# Fitting a nanobody to a Chloroflexota response regulator

This site poses a problem of mixed chemistry. The target, a response regulator from a Chloroflexota bacterium, presents helices and loops where aliphatic side chains lie among charged and polar groups. A nanobody has to cover the greasy patches without leaving their polar neighbors stripped of water and short of partners.

Target sequence: MTSDEPEATTHNETNRQTILLVVDDDEDIGEFIAQALKDETPYQVLHVTDAARALETINSIKPSLFILDYSLPGIDGLKLADHLHLVEGLETIPIVMMSAVSPPAKEMRKRKITFLSKPFELNDLFATIEKLLAEQKK

Starting nanobody: QVQLQESGGGLVQPGGSLRLSCAASGSGFLTDPLGWYRQVPGKERELVATINSNGRAAFADSARGRFTISRGNAKNTVYLQMNNLKPEDTAVYYCWSISPIRKGEETWGQGTQVTVSS

Predicted structure:
Amino acid sequence: MTSDEPEATTHNETNRQTILLVVDDDEDIGEFIAQALKDETPYQVLHVTDAARALETINSIKPSLFILDYSLPGIDGLKLADHLHLVEGLETIPIVMMSAVSPPAKEMRKRKITFLSKPFELNDLFATIEKLLAEQKK
Amino acid sequence: QVQLQESGGGLVQPGGSLRLSCAASGSGFLTDPLGWYRQVPGKERELVATINSNGRAAFADSARGRFTISRGNAKNTVYLQMNNLKPEDTAVYYCWSISPIRKGEETWGQGTQVTVSS
């Protein structure tokens, strides 16, 4: 019976759908992260394996947060972040950058990117995501 | 694979305008993100503007409000209209694309010089 939905529907003027986009060329790691997020959060989670796919994906969806691997084929995660933040409507969408090797400090300071050092605990990833999403909510 | 060739660069006075063209040939023009970078000697290439397959444009802060980017589908060409040019816009401008099919492989044109006289 779905009759209780009308009241909730008429009450929900704020239609926010939280979409996380994971960009990681390692299919095993990227899919593991995406699945862990799907299992532990109510968010929609998408995974793509390269920067060009990420740029194509944002044509049709508006992610609420990006989770980028620093090491990507073609352009790296920092250059991808620059491209994503140039897009109208995505300028302030938070980015978590995953890397085994710390990017140069000056490059991180120029960009408002949250760095997550590999290896990381999944709970640290979850906490980072929740913090960043809470900061975005108005 | 797409191949890119720029044209339209030249010498212009401050406050002037130029229109750069990027002719694309080969496969991928309709599906690949395209855009423009620029490079001042001694510096890294700098992203200026991009346009995706559905015409959605994006601009660096230095270009926003002064430059526009568009597609001419009939000619497989991307245009960068540059207005109110300043001496700091002097650079080699490169057309750029990135291929989803080739796992994010970049393609660059040969570059076209823009010089804004001081």
């Amino acid at each position: 019976m779905t009759s209780d939905e009308p009241e909730a529907t008429t009450h929900n003027e704020t239609n926010r759908q939280t979409i996380l986009l994971v960009v990681d060329d390692d299919e095993d790691i990227g899919e593991f992260i995406a699945q862990a997020l799907k299992d532990e959060t109510p968010y929609q989670v998408l995974h793509v394996t390269d920067a060009a796919r990420a740029l194509e994906t944002i044509n049709s969806i508006k992610p609420s947060l990006f989770i980028l691997d620093y090491s990507l084929p073609g352009i790296d995660g920092l250059k991808l972040a620059d491209h994503l933040h140039l897009v109208e409507g995505l300028e302030t969408i938070p980015i978590v950058m995953m890397s085994a090797v710390s990017p140069p400090a000056k490059e991180m300071r120029k960009r408002k990117i949250t760095f997550l050092s590999k290896p990381f605990e999944l709970n640290d990833l979850f906490a980072t995501i929740e913090k960043l999403l809470a900061e975005q909510k108005k | 694979q797409v191949q890119l060739q720029e044209s339209g660069g030249g010498l212009v006075q401050p406050g002037g305008s130029l229109r750069l063209s990027c002719a694309a040939s080969g496969s991928g023009f309709l599906t690949d993100p395209l855009g423009w970078y620029r490079q001042v000697p001694g510096k890294e290439r700098e992203l200026v503007a991009t346009i995706n397959s559905n015409g959605r444009a994006a601009f660096a802060d230095s270009a926003r409000g002064r430059f526009t980017i568009s597609r001419g589908n009939a000619k497989n060409t991307v245009y960068l209209q540059m207005n109110n040019l300043k001496p700091e816009d002097t650079a080699v401008y490169y057309c750029w694309s990135i291929s989803p099919i080739r796992k994010g492989e970049e393609t660059w044109g040969q570059g076209t010089q823009v010089t804004v006289s001081s």

Every structure and binding outcome here is predicted from modeled complexes, and none is measured. Numbering runs sequentially along each chain and follows no antibody scheme. Substitutions are always in the nanobody, and each candidate is compared with the baseline, the best design so far, from which it is made.

## R56I and P100K

R56 in CDR2 hydrogen-bonds to the target backbone at I58 and E88 and rests on V87, while P100 in CDR3 lies against target A52 and R53. Under R56I and P100K, the predicted interface is about as strong as before, so the starting design remains the baseline.

I56 gives up those hydrogen bonds and leans on target N59. K100 keeps proline's neighbors, adding a salt bridge to target E56 and a backbone hydrogen bond to R53, and nanobody G104 gains a main-chain hydrogen bond with target I75. Gains in one loop may offset losses in the other.

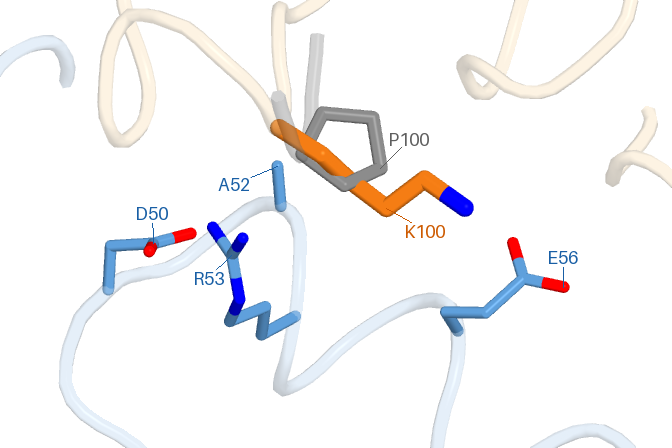
P100K beside target D50, A52, R53 and E56, with the old side chain gray, the new one orange and target residues blue. The close-ups each come from a single predicted structure, whose polar contacts are dashed; the text goes by what most predictions agree on, which may be fewer bonds.

## N52L, G104N and E106V

N52 in CDR2 hydrogen-bonds to target N59. In CDR3, G104 grazes target D50, A52 and the P73–I75 loop, and E106 lies on target I75. This triple substitution gives a far looser predicted binder and is dropped.

No reliable pose emerges. Losing a hydrogen bond, crowding the glycine site or removing a carboxylate could each be responsible.

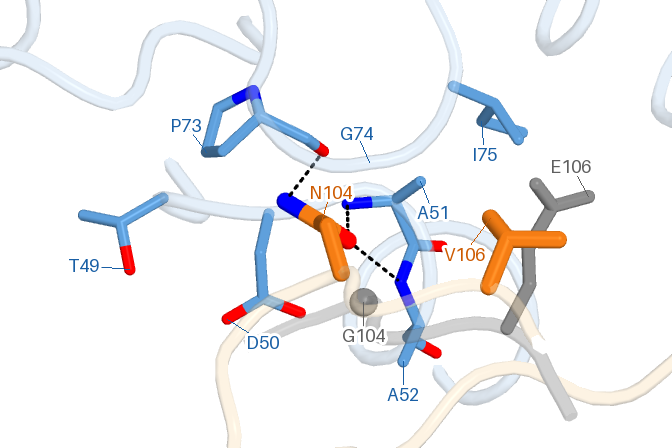
G104N and E106V near target D50, A52, P73 and I75.

## W96Q

W96 in CDR3 sits against target H83. The modeling suggests that W96Q greatly loosens binding, so tryptophan stays.

The variant cannot be placed with confidence. A flexible amide is probably a poor replacement for a broad aromatic face against histidine, though the ring may also support the nanobody's own fold.

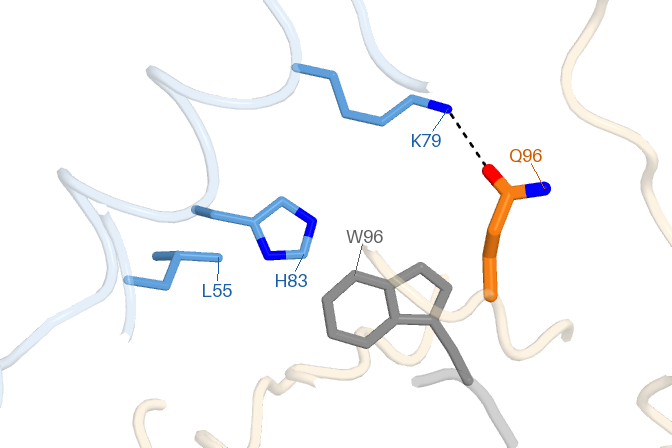
W96Q with target L55, K79 and H83.

## S53G

S53 in CDR2 only brushes target N59. S53G is predicted to impair binding and is not kept.

G53 has no persistent target contact, while nanobody P100 gains one with target E56. These contacts do not explain the loss; perhaps glycine leaves CDR2 too flexible.

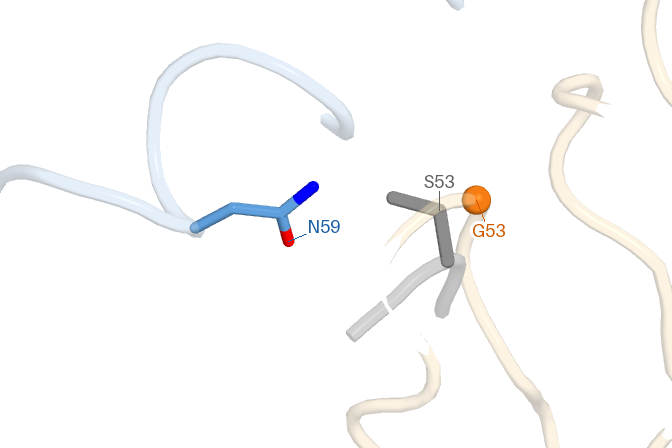
S53G beside target N59.

## L30G and G104S

L30 in CDR1 has no lasting contact with the target, and G104 skims the surface around target D50 and A52. For L30G with G104S, the model returns essentially unaltered binding, and the baseline stands.

G30 remains unengaged, but S104 hydrogen-bonds to target D50 and the backbone of A51 and A52. A small hydroxyl looks well suited here. Its benefit may be modest, or masked by the loss of leucine.

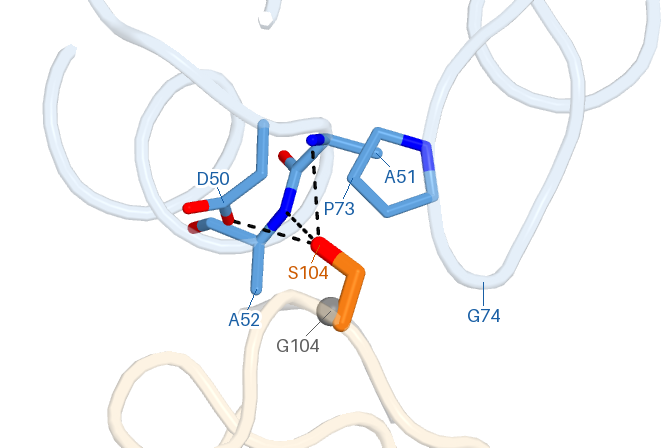
G104S among target D50, A51, A52, P73 and G74.

## N54D, S99K and E106A

N54 in CDR2 and S99 in CDR3 lightly touch target N59 and A52, respectively, and E106 rests on target I75. The model says that N54D, S99K and E106A together severely weaken the interface, so none is retained.

There is no trustworthy pose to inspect. Like the earlier triple substitution, this one removes E106, which casts suspicion on that loss, but either new charge could also hurt.

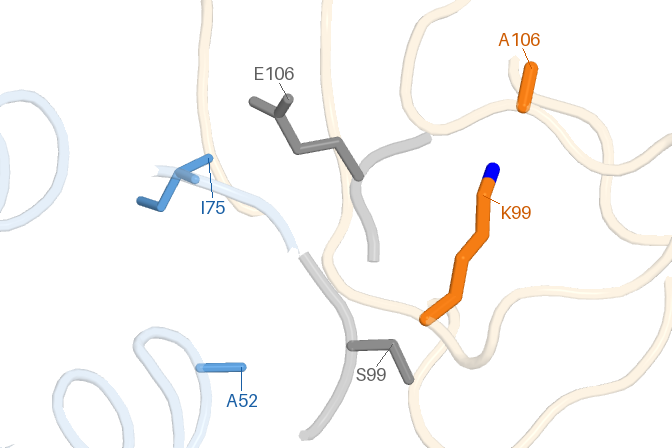
E106A and S99K overlaid on the baseline pose, near target A52 and I75.

## T50S and N52Q

T50 in CDR2 just reaches target H83, and N52 hydrogen-bonds to target N59. Under T50S and N52Q, the interface is expected to weaken, and both are discarded.

S50 still grazes the histidine. Q52 lies against target L55 and N59 without the hydrogen bond, so the extra methylene may carry the amide past its partner. The missing threonine methyl could matter too.

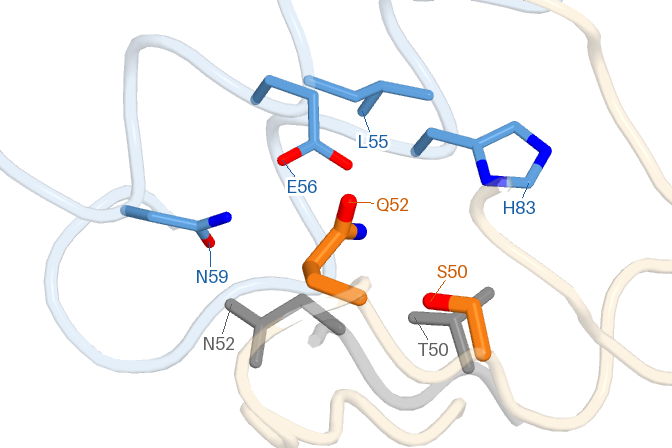
N52Q and T50S with target L55, E56, N59 and H83.

## N52S, P100K and G104S

In the baseline, N52 bonds to target N59, P100 covers target A52 and R53, and G104 hovers near target D50. This combination makes a tighter predicted binder and becomes the baseline.

S52 preserves the hydrogen bond with a shorter side chain. K100 contacts target A52 and E56 and makes a backbone hydrogen bond to R53, while S104 again engages target D50 and the adjoining backbone. P100K and G104S each appeared in a neutral candidate with a different partner, so the gain could reflect N52S, the combination, or the absence of those partners.

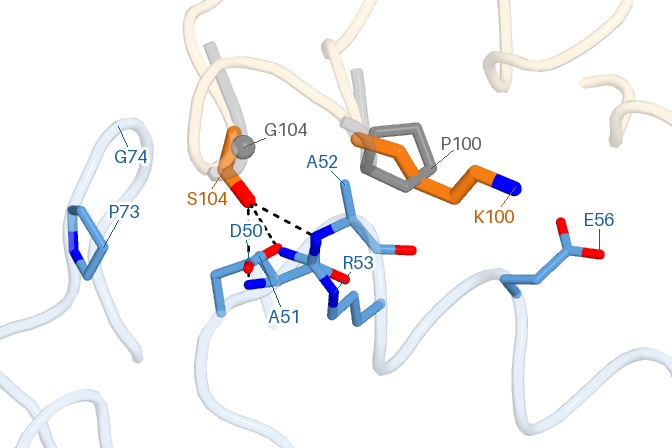
G104S and P100K along target D50, A51, A52, R53 and E56.

## E106D

E106 lies across target I75. Modeling suggests that E106D sharply loosens binding relative to the new baseline, so glutamate stays.

The pose becomes uncertain. Aspartate keeps the charge but is a methylene shorter, which implies that reach or aliphatic packing matters here.

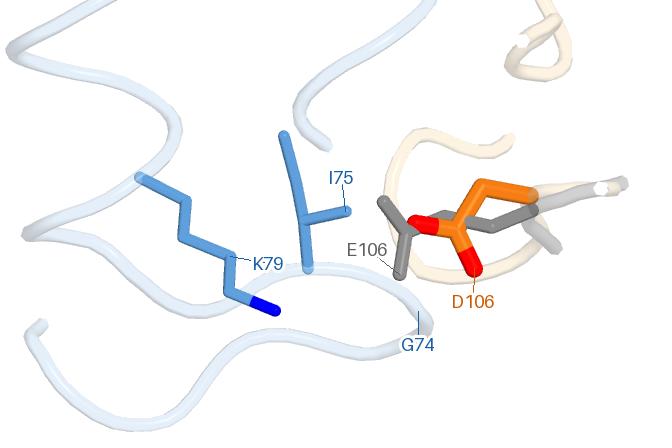
E106D superimposed on the baseline pose, with target G74, I75 and K79.

## A58F, I98L and S104G

A58 in CDR2 nestles against target L86 and V87, I98 in CDR3 contacts target A52 and I75, and S104 bonds to target D50 and the nearby backbone. Together, A58F, I98L and S104G are predicted to impair binding badly and are rejected.

No dependable complex results. Phenylalanine may be too bulky for the alanine site, and glycine cannot supply serine's hydroxyl, but the effects are not separable.

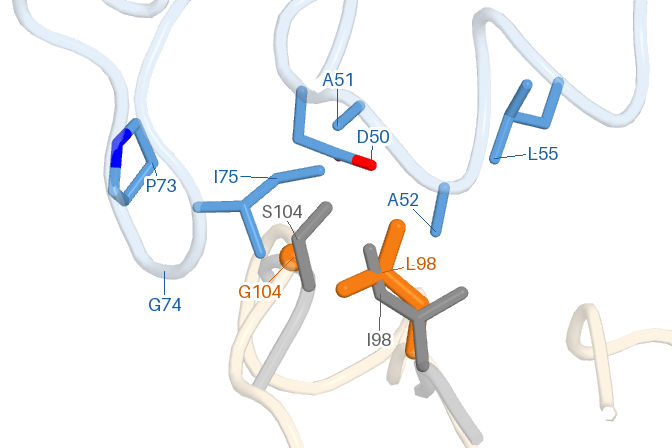
S104G and I98L near target D50, A51, A52, L55 and I75.

## I98L and I101R

I98 touches target A52 and I75, whereas I101, also in CDR3, has no stable target partner. The computed result for I98L with I101R is improved binding, and both enter the baseline.

L98 keeps its contacts and also reaches target A51, so moving the branch point may improve the fit. R101 finds no steady partner, yet it could help through overall charge or loop behavior.

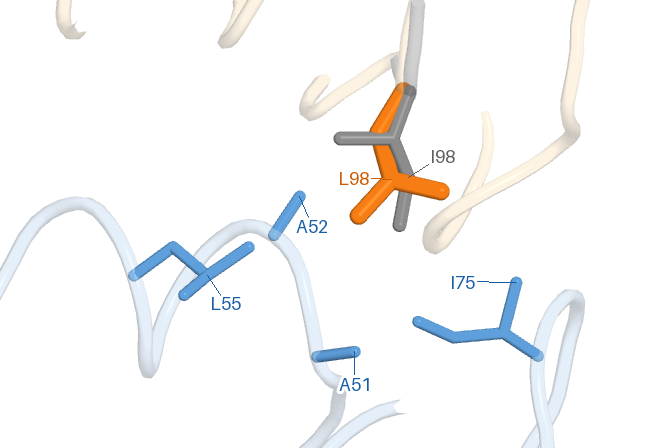
I98L against target A51, A52, L55 and I75.

## A58Y and K103S

A58 meets target L86 and V87, and K103 in CDR3 lies along target P73. The model has A58Y with K103S greatly weakening the interface, so neither is kept.

Both new residues retain those neighbors, but nanobody S52 loses its hydrogen bond to target N59. The ring may displace CDR2, which would also fit the A58F candidate, although neither aromatic is tested alone.

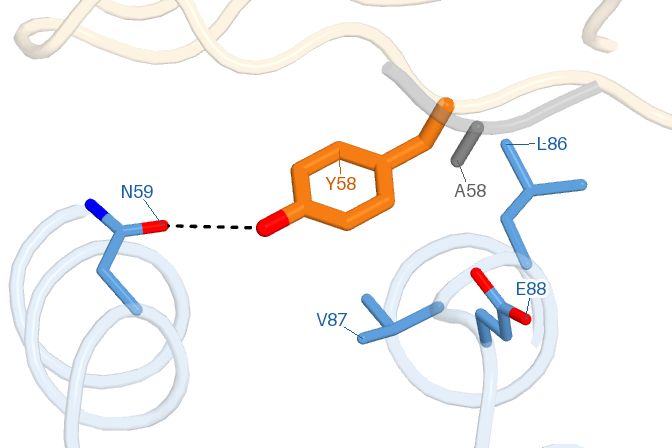
A58Y with target N59, L86, V87 and E88.

## S53R and K100R

S53 grazes target N59, while K100 rests on target A52 and E56 and, in this baseline, forms a salt bridge with the latter. Under S53R and K100R, the modeled interface becomes weaker, and the baseline holds.

Both arginines pair with target E56, but target N59 loses its hydrogen bond from nanobody S52 and its contact with nanobody N54. Reaching for the same carboxylate may pull CDR2 out of position.

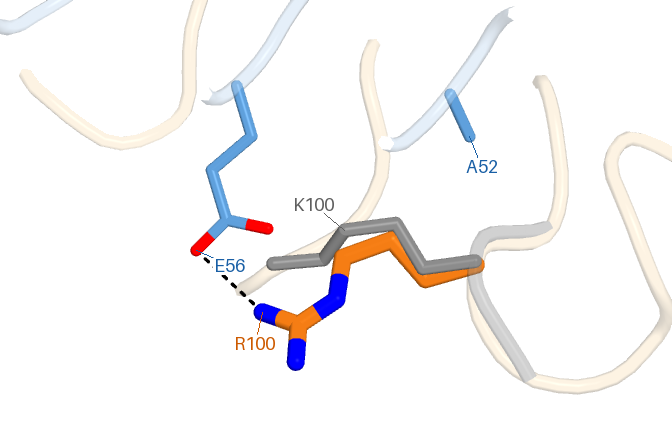
K100R beside target A52 and E56.

## S53D and A58P

S53 sits at the edge of target N59, and A58 against target L86 and V87. With S53D and A58P, the candidate is a looser predicted binder and is set aside.

The new residues keep much the same contacts, yet the bond from nanobody S52 to target N59 disappears again. Proline's constrained backbone or the added negative charge might shift the loop.

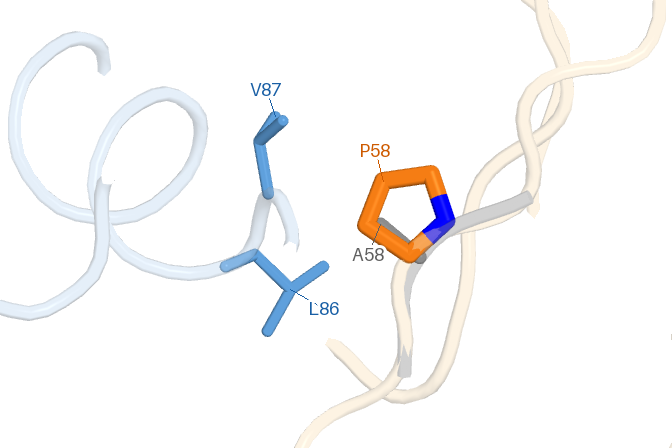
A58P against target L86 and V87.

## L34A

L34 in CDR1 makes no sustained contact with the target. The modeled complex suggests that L34A tightens binding, and it is carried forward.

A34 is equally unengaged, so direct contacts offer no explanation. A smaller side chain might let neighboring loops settle more favorably.

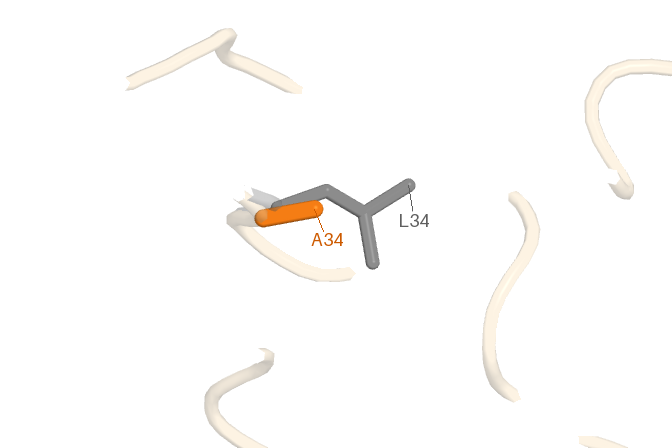
L34A, with no target residue close enough to be drawn.

## S104H

S104 hydrogen-bonds to target D50 and the backbone of A51 and A52. S104H is expected to impair binding severely, so serine stays.

H104 trades those bonds for contact with target P73. Nanobody K103 loses that proline, and nanobody Y37 and E106 no longer pack against target K79. The imidazole seems too large for the niche and probably disturbs its surroundings.

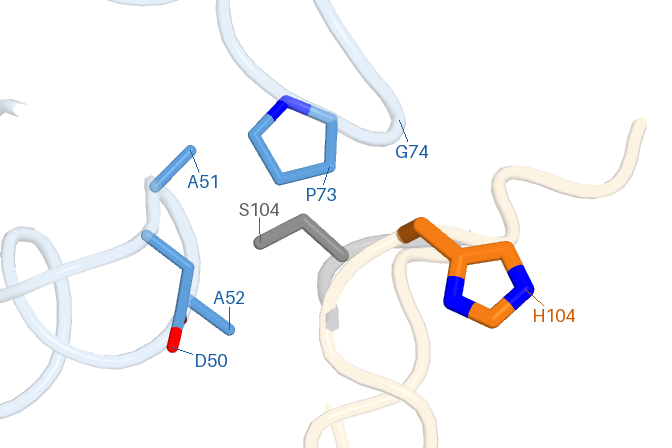
S104H among target D50, A51, A52, P73 and G74.

## E106K

E106 now lies against target I75 and K79, forming a salt bridge with the lysine. The prediction for E106K is greatly impaired binding, and it is rejected.

The model finds no convincing placement. Repulsion from target K79 is plausible, and taken with E106D, this suggests that both charge and length matter.

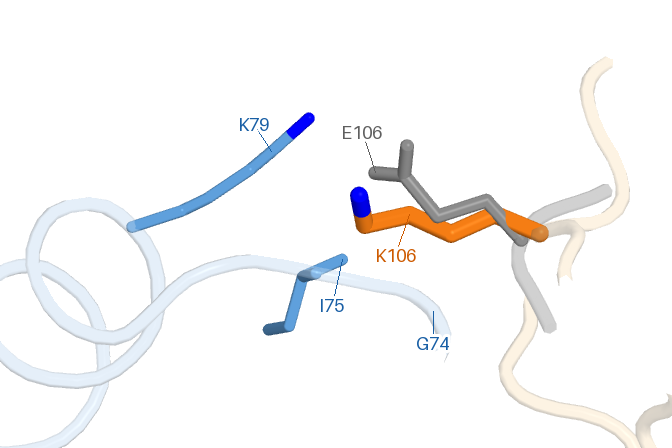
E106K overlaid on the baseline pose, beside target G74, I75 and K79.

## F59M

F59 in CDR2 makes only glancing contact with target L86. According to the model, F59M weakens the interface, so phenylalanine remains.

M59 touches the leucine just as lightly, leaving the loss unexplained by contacts. The ring may help brace this part of the nanobody.

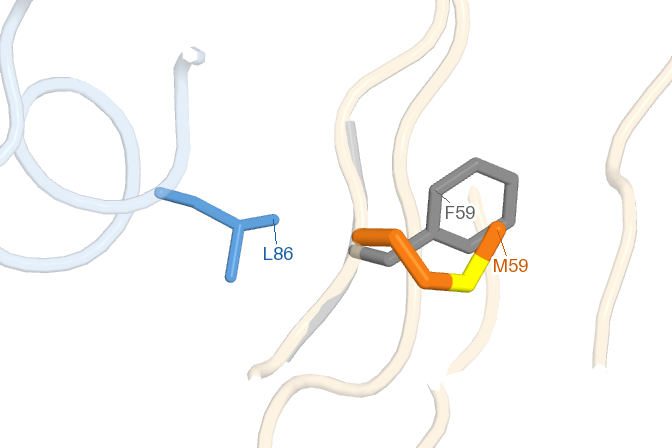
F59M near target L86.

## The design with L34A, N52S, I98L, P100K, I101R and G104S

The best design overall is the baseline established by L34A. Its interface is confidently modeled, and its predicted binding is far better than that of the starting nanobody.

Final sequence: QVQLQESGGGLVQPGGSLRLSCAASGSGFLTDPAGWYRQVPGKERELVATISSNGRAAFADSARGRFTISRGNAKNTVYLQMNNLKPEDTAVYYCWSLSKRRKSEETWGQGTQVTVSS

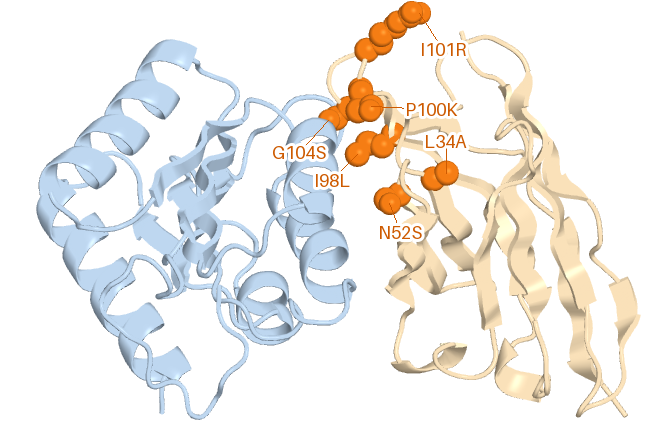
The final complex, with the target pale blue, the nanobody pale orange and side chains that differ from the start as orange spheres.

## What this target wants from a binder

The predictions favor aromatic and aliphatic cover around target H83, L86 and V87. Nanobody W96 and framework Y37 and L47 surround the histidine, with Y37 hydrogen-bonding to it. Nanobody T50 and a small A58 meet target L86, nanobody P33 covers target L55, and leucine at 98 fits against target A51, A52 and I75.

At the polar positions, the models favor side chains of a particular size. Serine at 104 suits target D50 and the neighboring backbone, glutamate at 106 spans target I75 to pair with K79, and lysine at 100 meets target E56. Serine at 52 can hydrogen-bond to target N59, although that bond is not among the final model's main contacts.

The clearest things to avoid, by these predictions, are glutamine at 96, a shorter or positive side chain at 106, and histidine at 104. Aromatics at 58 are suspect, though only tested alongside other substitutions. S53 and F59 are worth keeping despite their slight contacts, and alanine is favored over leucine at 34 even without a steady target contact.